# Mutating a nanobody against PA0015

The target is the TPR repeat-containing protein PA0015.

Target sequence: MMIEGLEKMLAKGVDNALLRFGLGKGYLDAGDAERAAEHLQRCVEQDPKYSAGWKLLGKARQAAGDLAGARQAWEQGLATAATHGDKQAEKEMTVFLRKLDRART

Starting nanobody: EVQLVESGGGVVQPGGSLRLSCAASGFTFSISTMYWYRQAAGIERELIASIERLGSTFYVDSVKGRFTISRDNSENTMYLQMNSLRAEDTGLYYCAALTLDPETDDVSLYWGQGTLVTVSS

In silico complex, binder last:
Amino acid sequence: MMIEGLEKMLAKGVDNALLRFGLGKGYLDAGDAERAAEHLQRCVEQDPKYSAGWKLLGKARQAAGDLAGARQAWEQGLATAATHGDKQAEKEMTVFLRKLDRART
Amino acid sequence: EVQLVESGGGVVQPGGSLRLSCAASGFTFSISTMYWYRQAAGIERELIASIERLGSTFYVDSVKGRFTISRDNSENTMYLQMNSLRAEDTGLYYCAALTLDPETDDVSLYWGQGTLVTVSS
């Protein structure tokens, strides 16, 4: 688990999208979905073209019970992936959004 | 297996220049964040520069304007151009990588073994 090492880097002012993604993934795996979502929000702010960041942000928000926020993350990620021609990310987030819609009906 | 191999260290006079290289293997270099750290005697290892996947850079104040970090994704290599070297730049220079496994989304931190830079009058 790299959470401690990554937190130490962040505390010393090293702050970038991949570091935030790693913290987000680490906290999500540890069951702290709210902290994961906070880091992943910073991740996508720093690198909005990083489709995995949007994907995991939506997953973290969903795990935290924030379904509206999960939808917003996957909608933004889908729009970004379409703009940059990331067909795989488009497909993945389309599936996530469809599953949210099915859960409502 | 992840490997980071630094080279280019040596002895220079104050005001001189050196170019360090870090040859990387065993991970997807183009999506990593790469770092140069240095360690002077009696001091803990400190970050001096970083470069993100799309080329965005960061420098600590003590090296801004003198050091330039760069990456060549086709060669899986990161560089540090060090100009206007000072005695306080003496130390062991480490390459480090935040790697991403795209299959698992796991992020890991790896270190090279270091290359020695000595700036002596």

All structures and binding changes here are computed predictions, not measurements.

## Round 1: L98→M

Q: Does L98→M, in the binder's CDR3 loop, weaken or strengthen binding?

A: It strengthens predicted binding, so this variant becomes the incumbent, the design that further mutations build on. Leucine rests against the target's helical L18 and L19. Methionine keeps both and also reaches target M9, suggesting that a longer, unbranched chain fits this hydrophobic patch better.

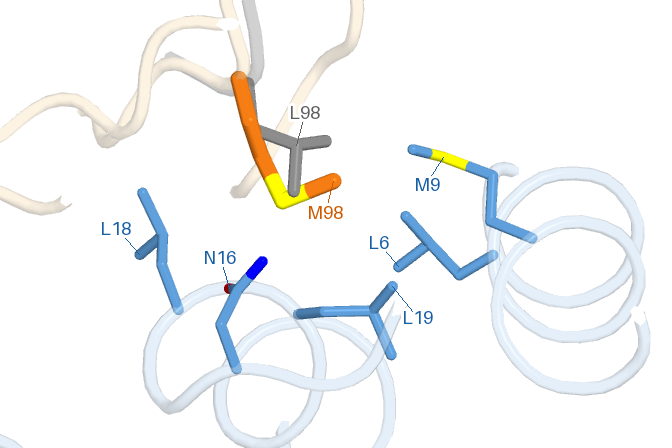
L98→M near target M9, L18 and L19, with the old side chain gray, the new one orange and target residues blue. Only one of the repeated predictions is pictured each time, with dashes for its possible hydrogen bonds; the text follows the consensus of the predictions, so the two can differ.

## Round 2: L100→R

Q: Would L100→R, also in CDR3, tighten or loosen the grip?

A: Tighten it, the model says, and the mutation is carried forward. Leucine touches target L18, F21 and Y50. Arginine gives up L18, keeps F21, adds A52 and hydrogen-bonds to Y50, while binder V107 gains F21. This site seems to suit a long chain with a polar tip.

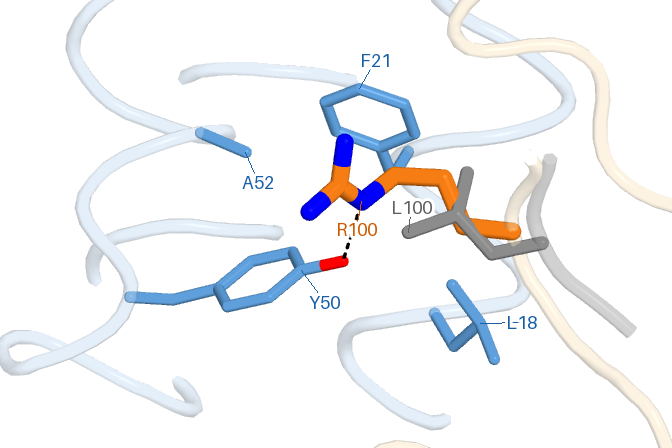
L100→R among target L18, F21, Y50 and A52.

## Round 3: D105→L

Q: Is D105→L in CDR3 favourable or unfavourable?

A: Unfavourable in the prediction, so the incumbent stays. Both side chains lie against target F21 and K25, but only aspartate forms a salt bridge with target K55, which probably explains the difference. Binder T33 also loses target L18, and binder R100 loses target A52.

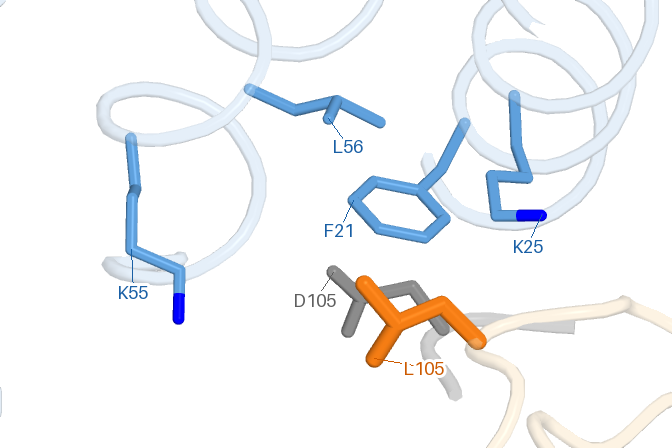
D105→L beside target F21, K25 and K55.

## Round 4: M98→D

Q: Does M98→D make binding weaker or stronger?

A: Predicted binding is far weaker, and methionine stays. With aspartate, the model cannot place the binder reliably. Methionine sits among target M9, L18 and L19, where burying a negative charge would presumably be costly.

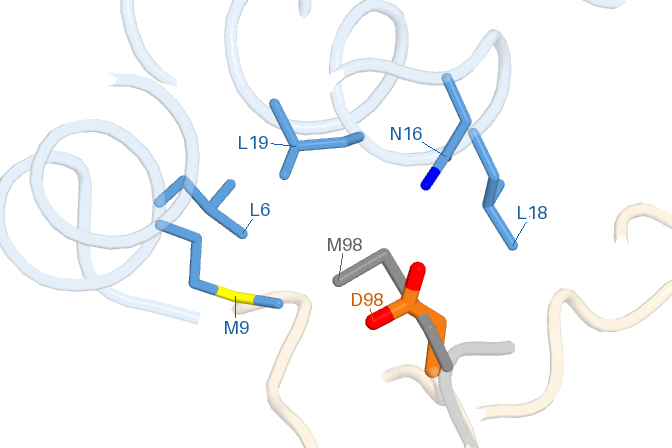
M98→D overlaid on the incumbent's pose, near target M9, L18 and L19.

## Round 5: T33→Y

Q: Would T33→Y, in CDR1, tighten or loosen the hold?

A: Loosen it, by prediction, so it is dropped. Threonine touches target L18, and tyrosine adds N16. However, binder L47 loses target V14, binder E52 loses target N16, and binder V107 loses its backbone hydrogen bond with target M1. The bulky ring may nudge the binder out of position.

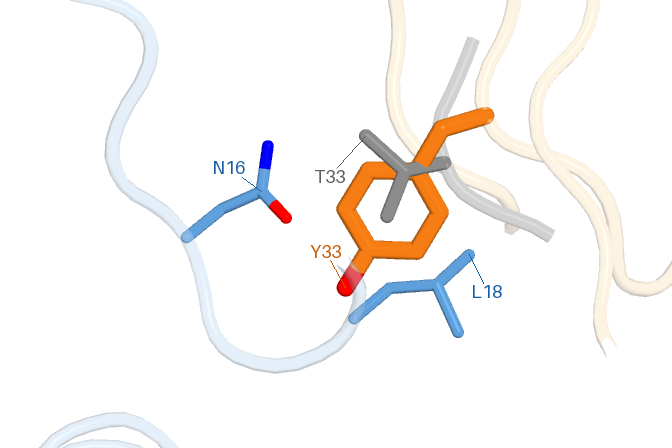
T33→Y beside target N16 and L18.

## Round 6: T33→A and E52→D

Q: Is T33→A, together with E52→D in CDR2, favourable or unfavourable?

A: Favourable, as computed, and both join the incumbent. Alanine still touches target L18. Aspartate still meets target N16, though without glutamate's hydrogen bond to the target's A17 backbone.

Binder L54 now reaches target D47, and binder F58 settles against target G13 and V14. Meanwhile, binder E44 loses its salt bridge to target K12, and binder V107 leaves target L18. Shorter side chains may let CDR2 sit closer, but neither mutation can be credited alone.

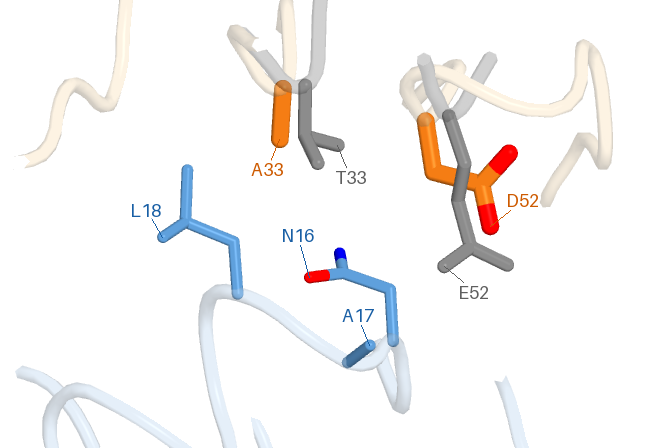
T33→A and E52→D near target N16, A17 and L18.

## Round 7: M98→L

Q: In this new setting, does M98→L weaken or strengthen binding?

A: It weakens modelled binding, so methionine remains. Leucine keeps target L18 and L19 but trades M9 for L6. Although binder L109 picks up M9, binder Y35 loses target V14 and its hydrogen bond to N16, and binder L54 leaves target D47. As in round 1, reaching M9 from position 98 appears to matter.

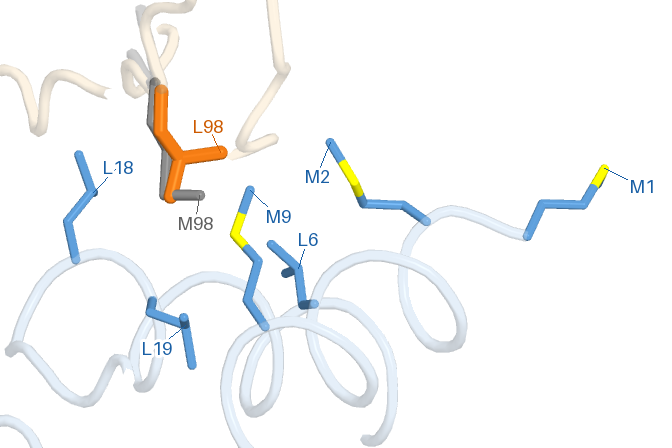
M98→L among target L6, M9, L18 and L19.

## Round 8: I31→V

Q: Would I31→V in CDR1 tighten or loosen the grip?

A: Likely neither: the prediction is about the same, and the incumbent keeps isoleucine. Either residue only grazes target L18, so trimming the side chain probably removes little of use.

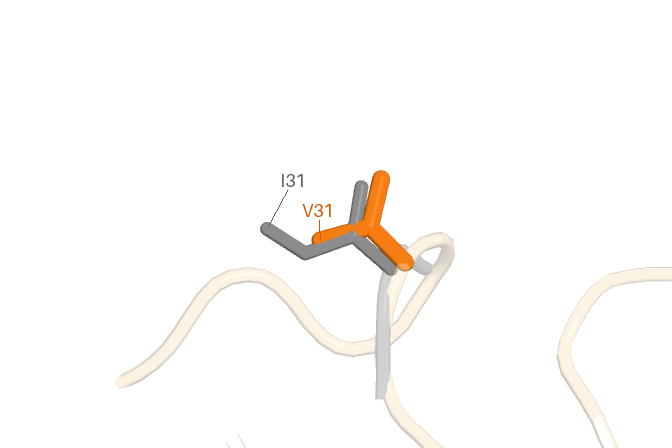
I31→V, with no target residue close enough to draw.

## Round 9: F58→L

Q: Is F58→L in CDR2 favourable or unfavourable?

A: The model finds it unfavourable, and phenylalanine stays. The ring covers G13 and V14 in a target loop, which leucine merely brushes. A broad, flat face probably suits the exposed backbone at glycine. Binder V107 also shifts from target F21 to L18.

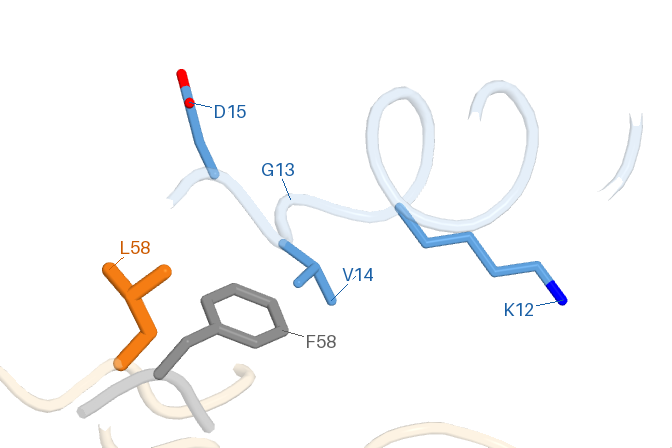
F58→L beside target G13 and V14.

## Round 10: S32→D

Q: Does S32→D in CDR1 weaken or strengthen binding?

A: It greatly weakens predicted binding and is discarded. Serine hardly reaches target L18, whereas aspartate presses against it, likely a poor place for a charge. Binder L109 gains target M2, but binder Y35 and D52 both lose target N16, and Y35 also loses V14. Closer contact need not help when the chemistry is mismatched.

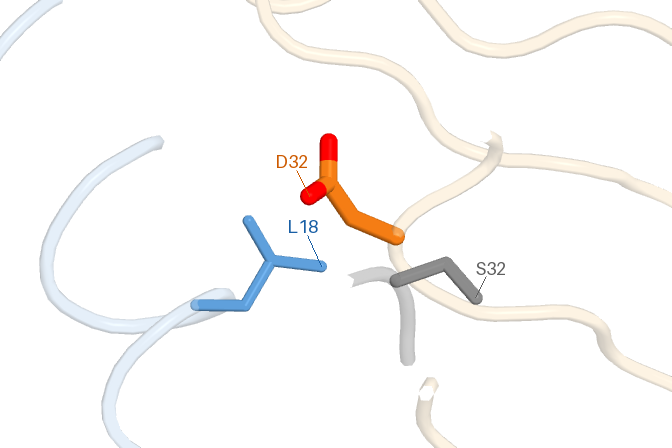
S32→D next to target L18.

## Round 11: M98→V

Q: Would M98→V tighten or loosen the hold?

A: Loosen it sharply, in the model, so the incumbent stands. Valine keeps target L18 but misses M9 and L19; though hydrophobic, it is apparently too short. Binder V107 and L109 also let go of target M1, with L109 moving to M2.

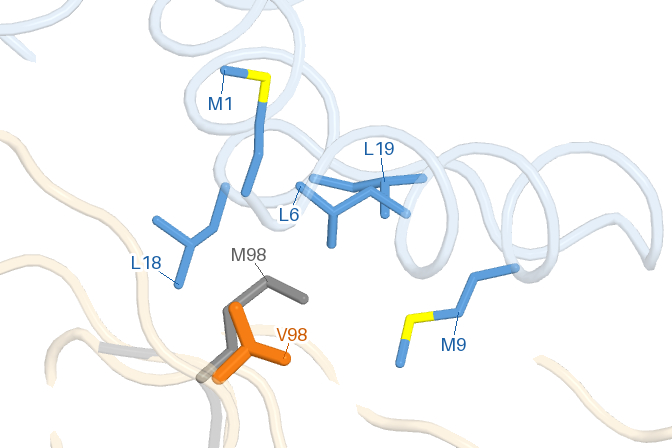
M98→V near target M9, L18 and L19.

## Round 12: F58→I and D105→G

Q: Is F58→I combined with D105→G favourable or unfavourable?

A: Strongly unfavourable by prediction, and neither is kept. Isoleucine holds target V14 but not G13. Glycine forfeits the salt bridge to target K55 and most of the packing against F21 and K25. Binder V107 regains target L18. Either mutation could plausibly hurt, and their shares cannot be separated.

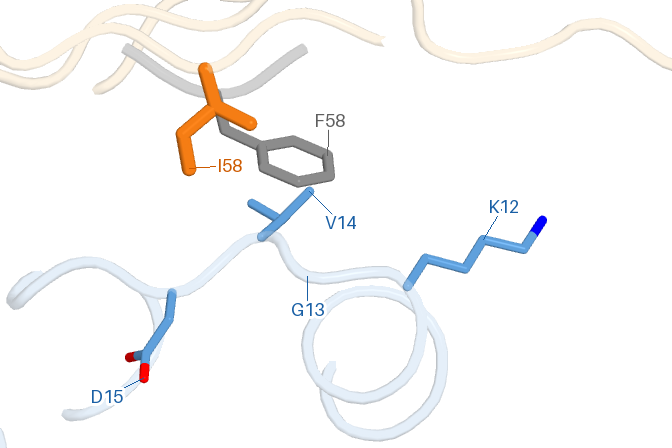
F58→I beside target G13 and V14.

## Round 13: L54→R and M98→L

Q: Does L54→R in CDR2, paired with M98→L, weaken or strengthen binding?

A: Computed binding is much weaker, leaving the incumbent unchanged. Arginine exchanges packing against target D47 for a hydrogen bond to the target's Q46 backbone. Leucine at 98 again trades target M9 for L6, with binder L109 taking up M9. M98→L alone costs less in round 7, suggesting that arginine adds to the loss.

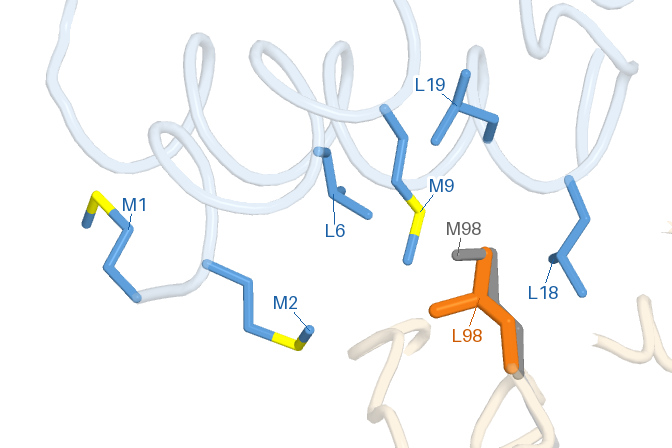
M98→L among target L6, M9, L18 and L19.

## Round 14: V107→L

Q: Would V107→L in CDR3 tighten or loosen the grip?

A: The expected grip is far looser, so valine stays. Valine lies against target F21 and G22 and makes a backbone-to-backbone hydrogen bond with M1. Leucine keeps only G22, adding M2 and L18. Binder Y35 loses target V14 and N16, and binder M98 shifts from target L19 to L6. The extra bulk may disturb how the binder sits.

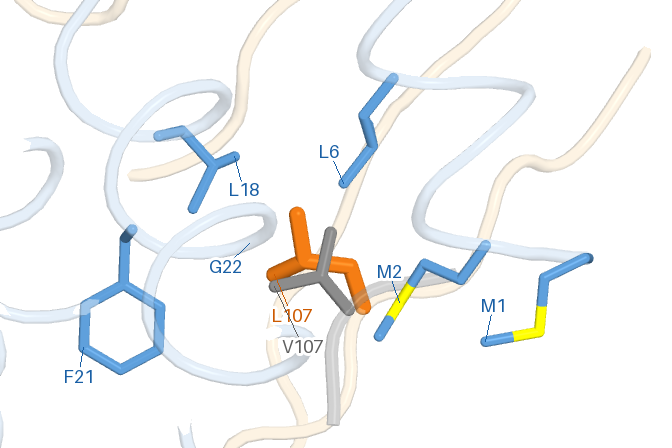
V107→L near target M1, M2, L18, F21 and G22.

## Round 15: L109→R

Q: Is L109→R in CDR3 favourable or unfavourable?

A: Highly unfavourable as modelled, and it is set aside. Leucine rests on target M1, while arginine yields no dependable bound structure. A charge may be poorly tolerated on this hydrophobic surface, but there are no contacts to confirm that.

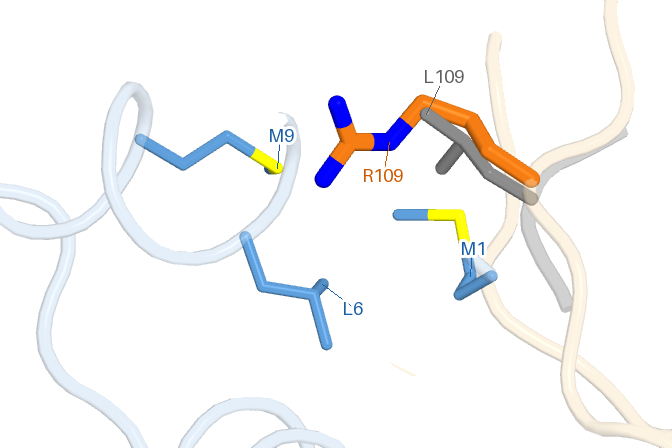
L109→R overlaid on the incumbent's pose, near target M1, L6 and M9.

## Round 16: L54→D and T99→P

Q: Does L54→D, with T99→P in CDR3, weaken or strengthen binding?

A: Predicted binding falls steeply, and both are dropped. In the incumbent, L54 meets target D47 and T99 skims target L18; the variant's placement is uncertain. Aspartate might repel D47, or proline might distort CDR3, but neither is tested alone.

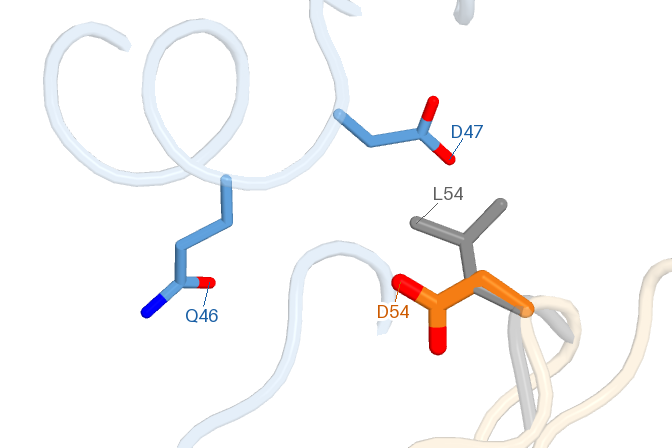
L54→D overlaid on the incumbent's pose, near target Q46 and D47.

## Round 17: S50→L and D52→S

Q: Would S50→L and D52→S, both in CDR2, tighten or loosen the hold?

A: Loosen it greatly, the model predicts, so the incumbent remains. Binder S50 only just reaches target V14, and binder D52 lies against target N16. No reliable complex emerges for the variant, so crowding by leucine and lost contact at 52 remain guesses.

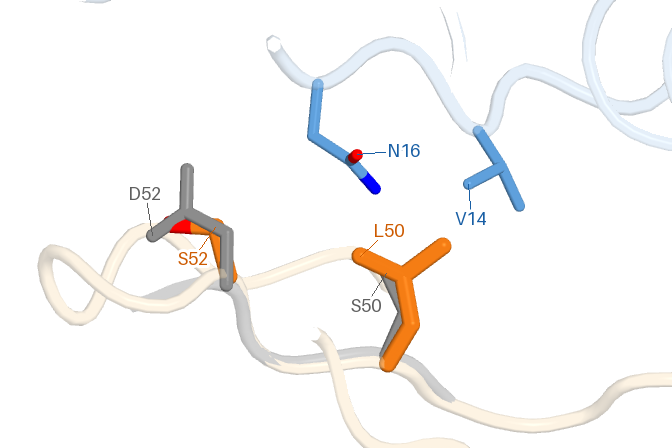
S50→L and D52→S overlaid on the incumbent's pose, near target V14 and N16.

## The resulting design

The best design carries T33→A, E52→D, L98→M and L100→R. It is predicted to bind far better than the start, with a confidently modelled interface.

Final sequence: EVQLVESGGGVVQPGGSLRLSCAASGFTFSISAMYWYRQAAGIERELIASIDRLGSTFYVDSVKGRFTISRDNSENTMYLQMNSLRAEDTGLYYCAAMTRDPETDDVSLYWGQGTLVTVSS

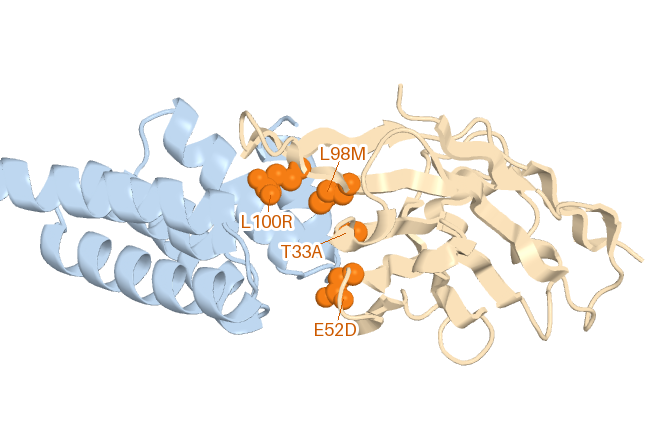
The whole complex, with the target pale blue, the binder pale orange and side chains that differ from the start as orange spheres.

## What does this target want from a binder?

The predictions favour hydrophobic cover for target M9, L18 and L19, with methionine at binder position 98 preferred to leucine, valine or aspartate. Elsewhere in CDR3, they favour R100 hydrogen-bonding to target Y50, acidic D105 pairing with target K55, compact V107 against target G22, and hydrophobic L109 on target M1.

Around the target's G13 to L18 stretch, the preferred design has an aromatic ring at 58 and the short pair A33 and D52. Binder Y35 is never mutated, but several poorer variants lose its hydrogen bond to target N16. The salt bridges from binder R53 to target D47 and binder D106 to target K25 are also untested.

The predictions argue against charges facing hydrophobic surface, as with aspartate at 32 or 98 and arginine at 109, and against added bulk at 33 or 107.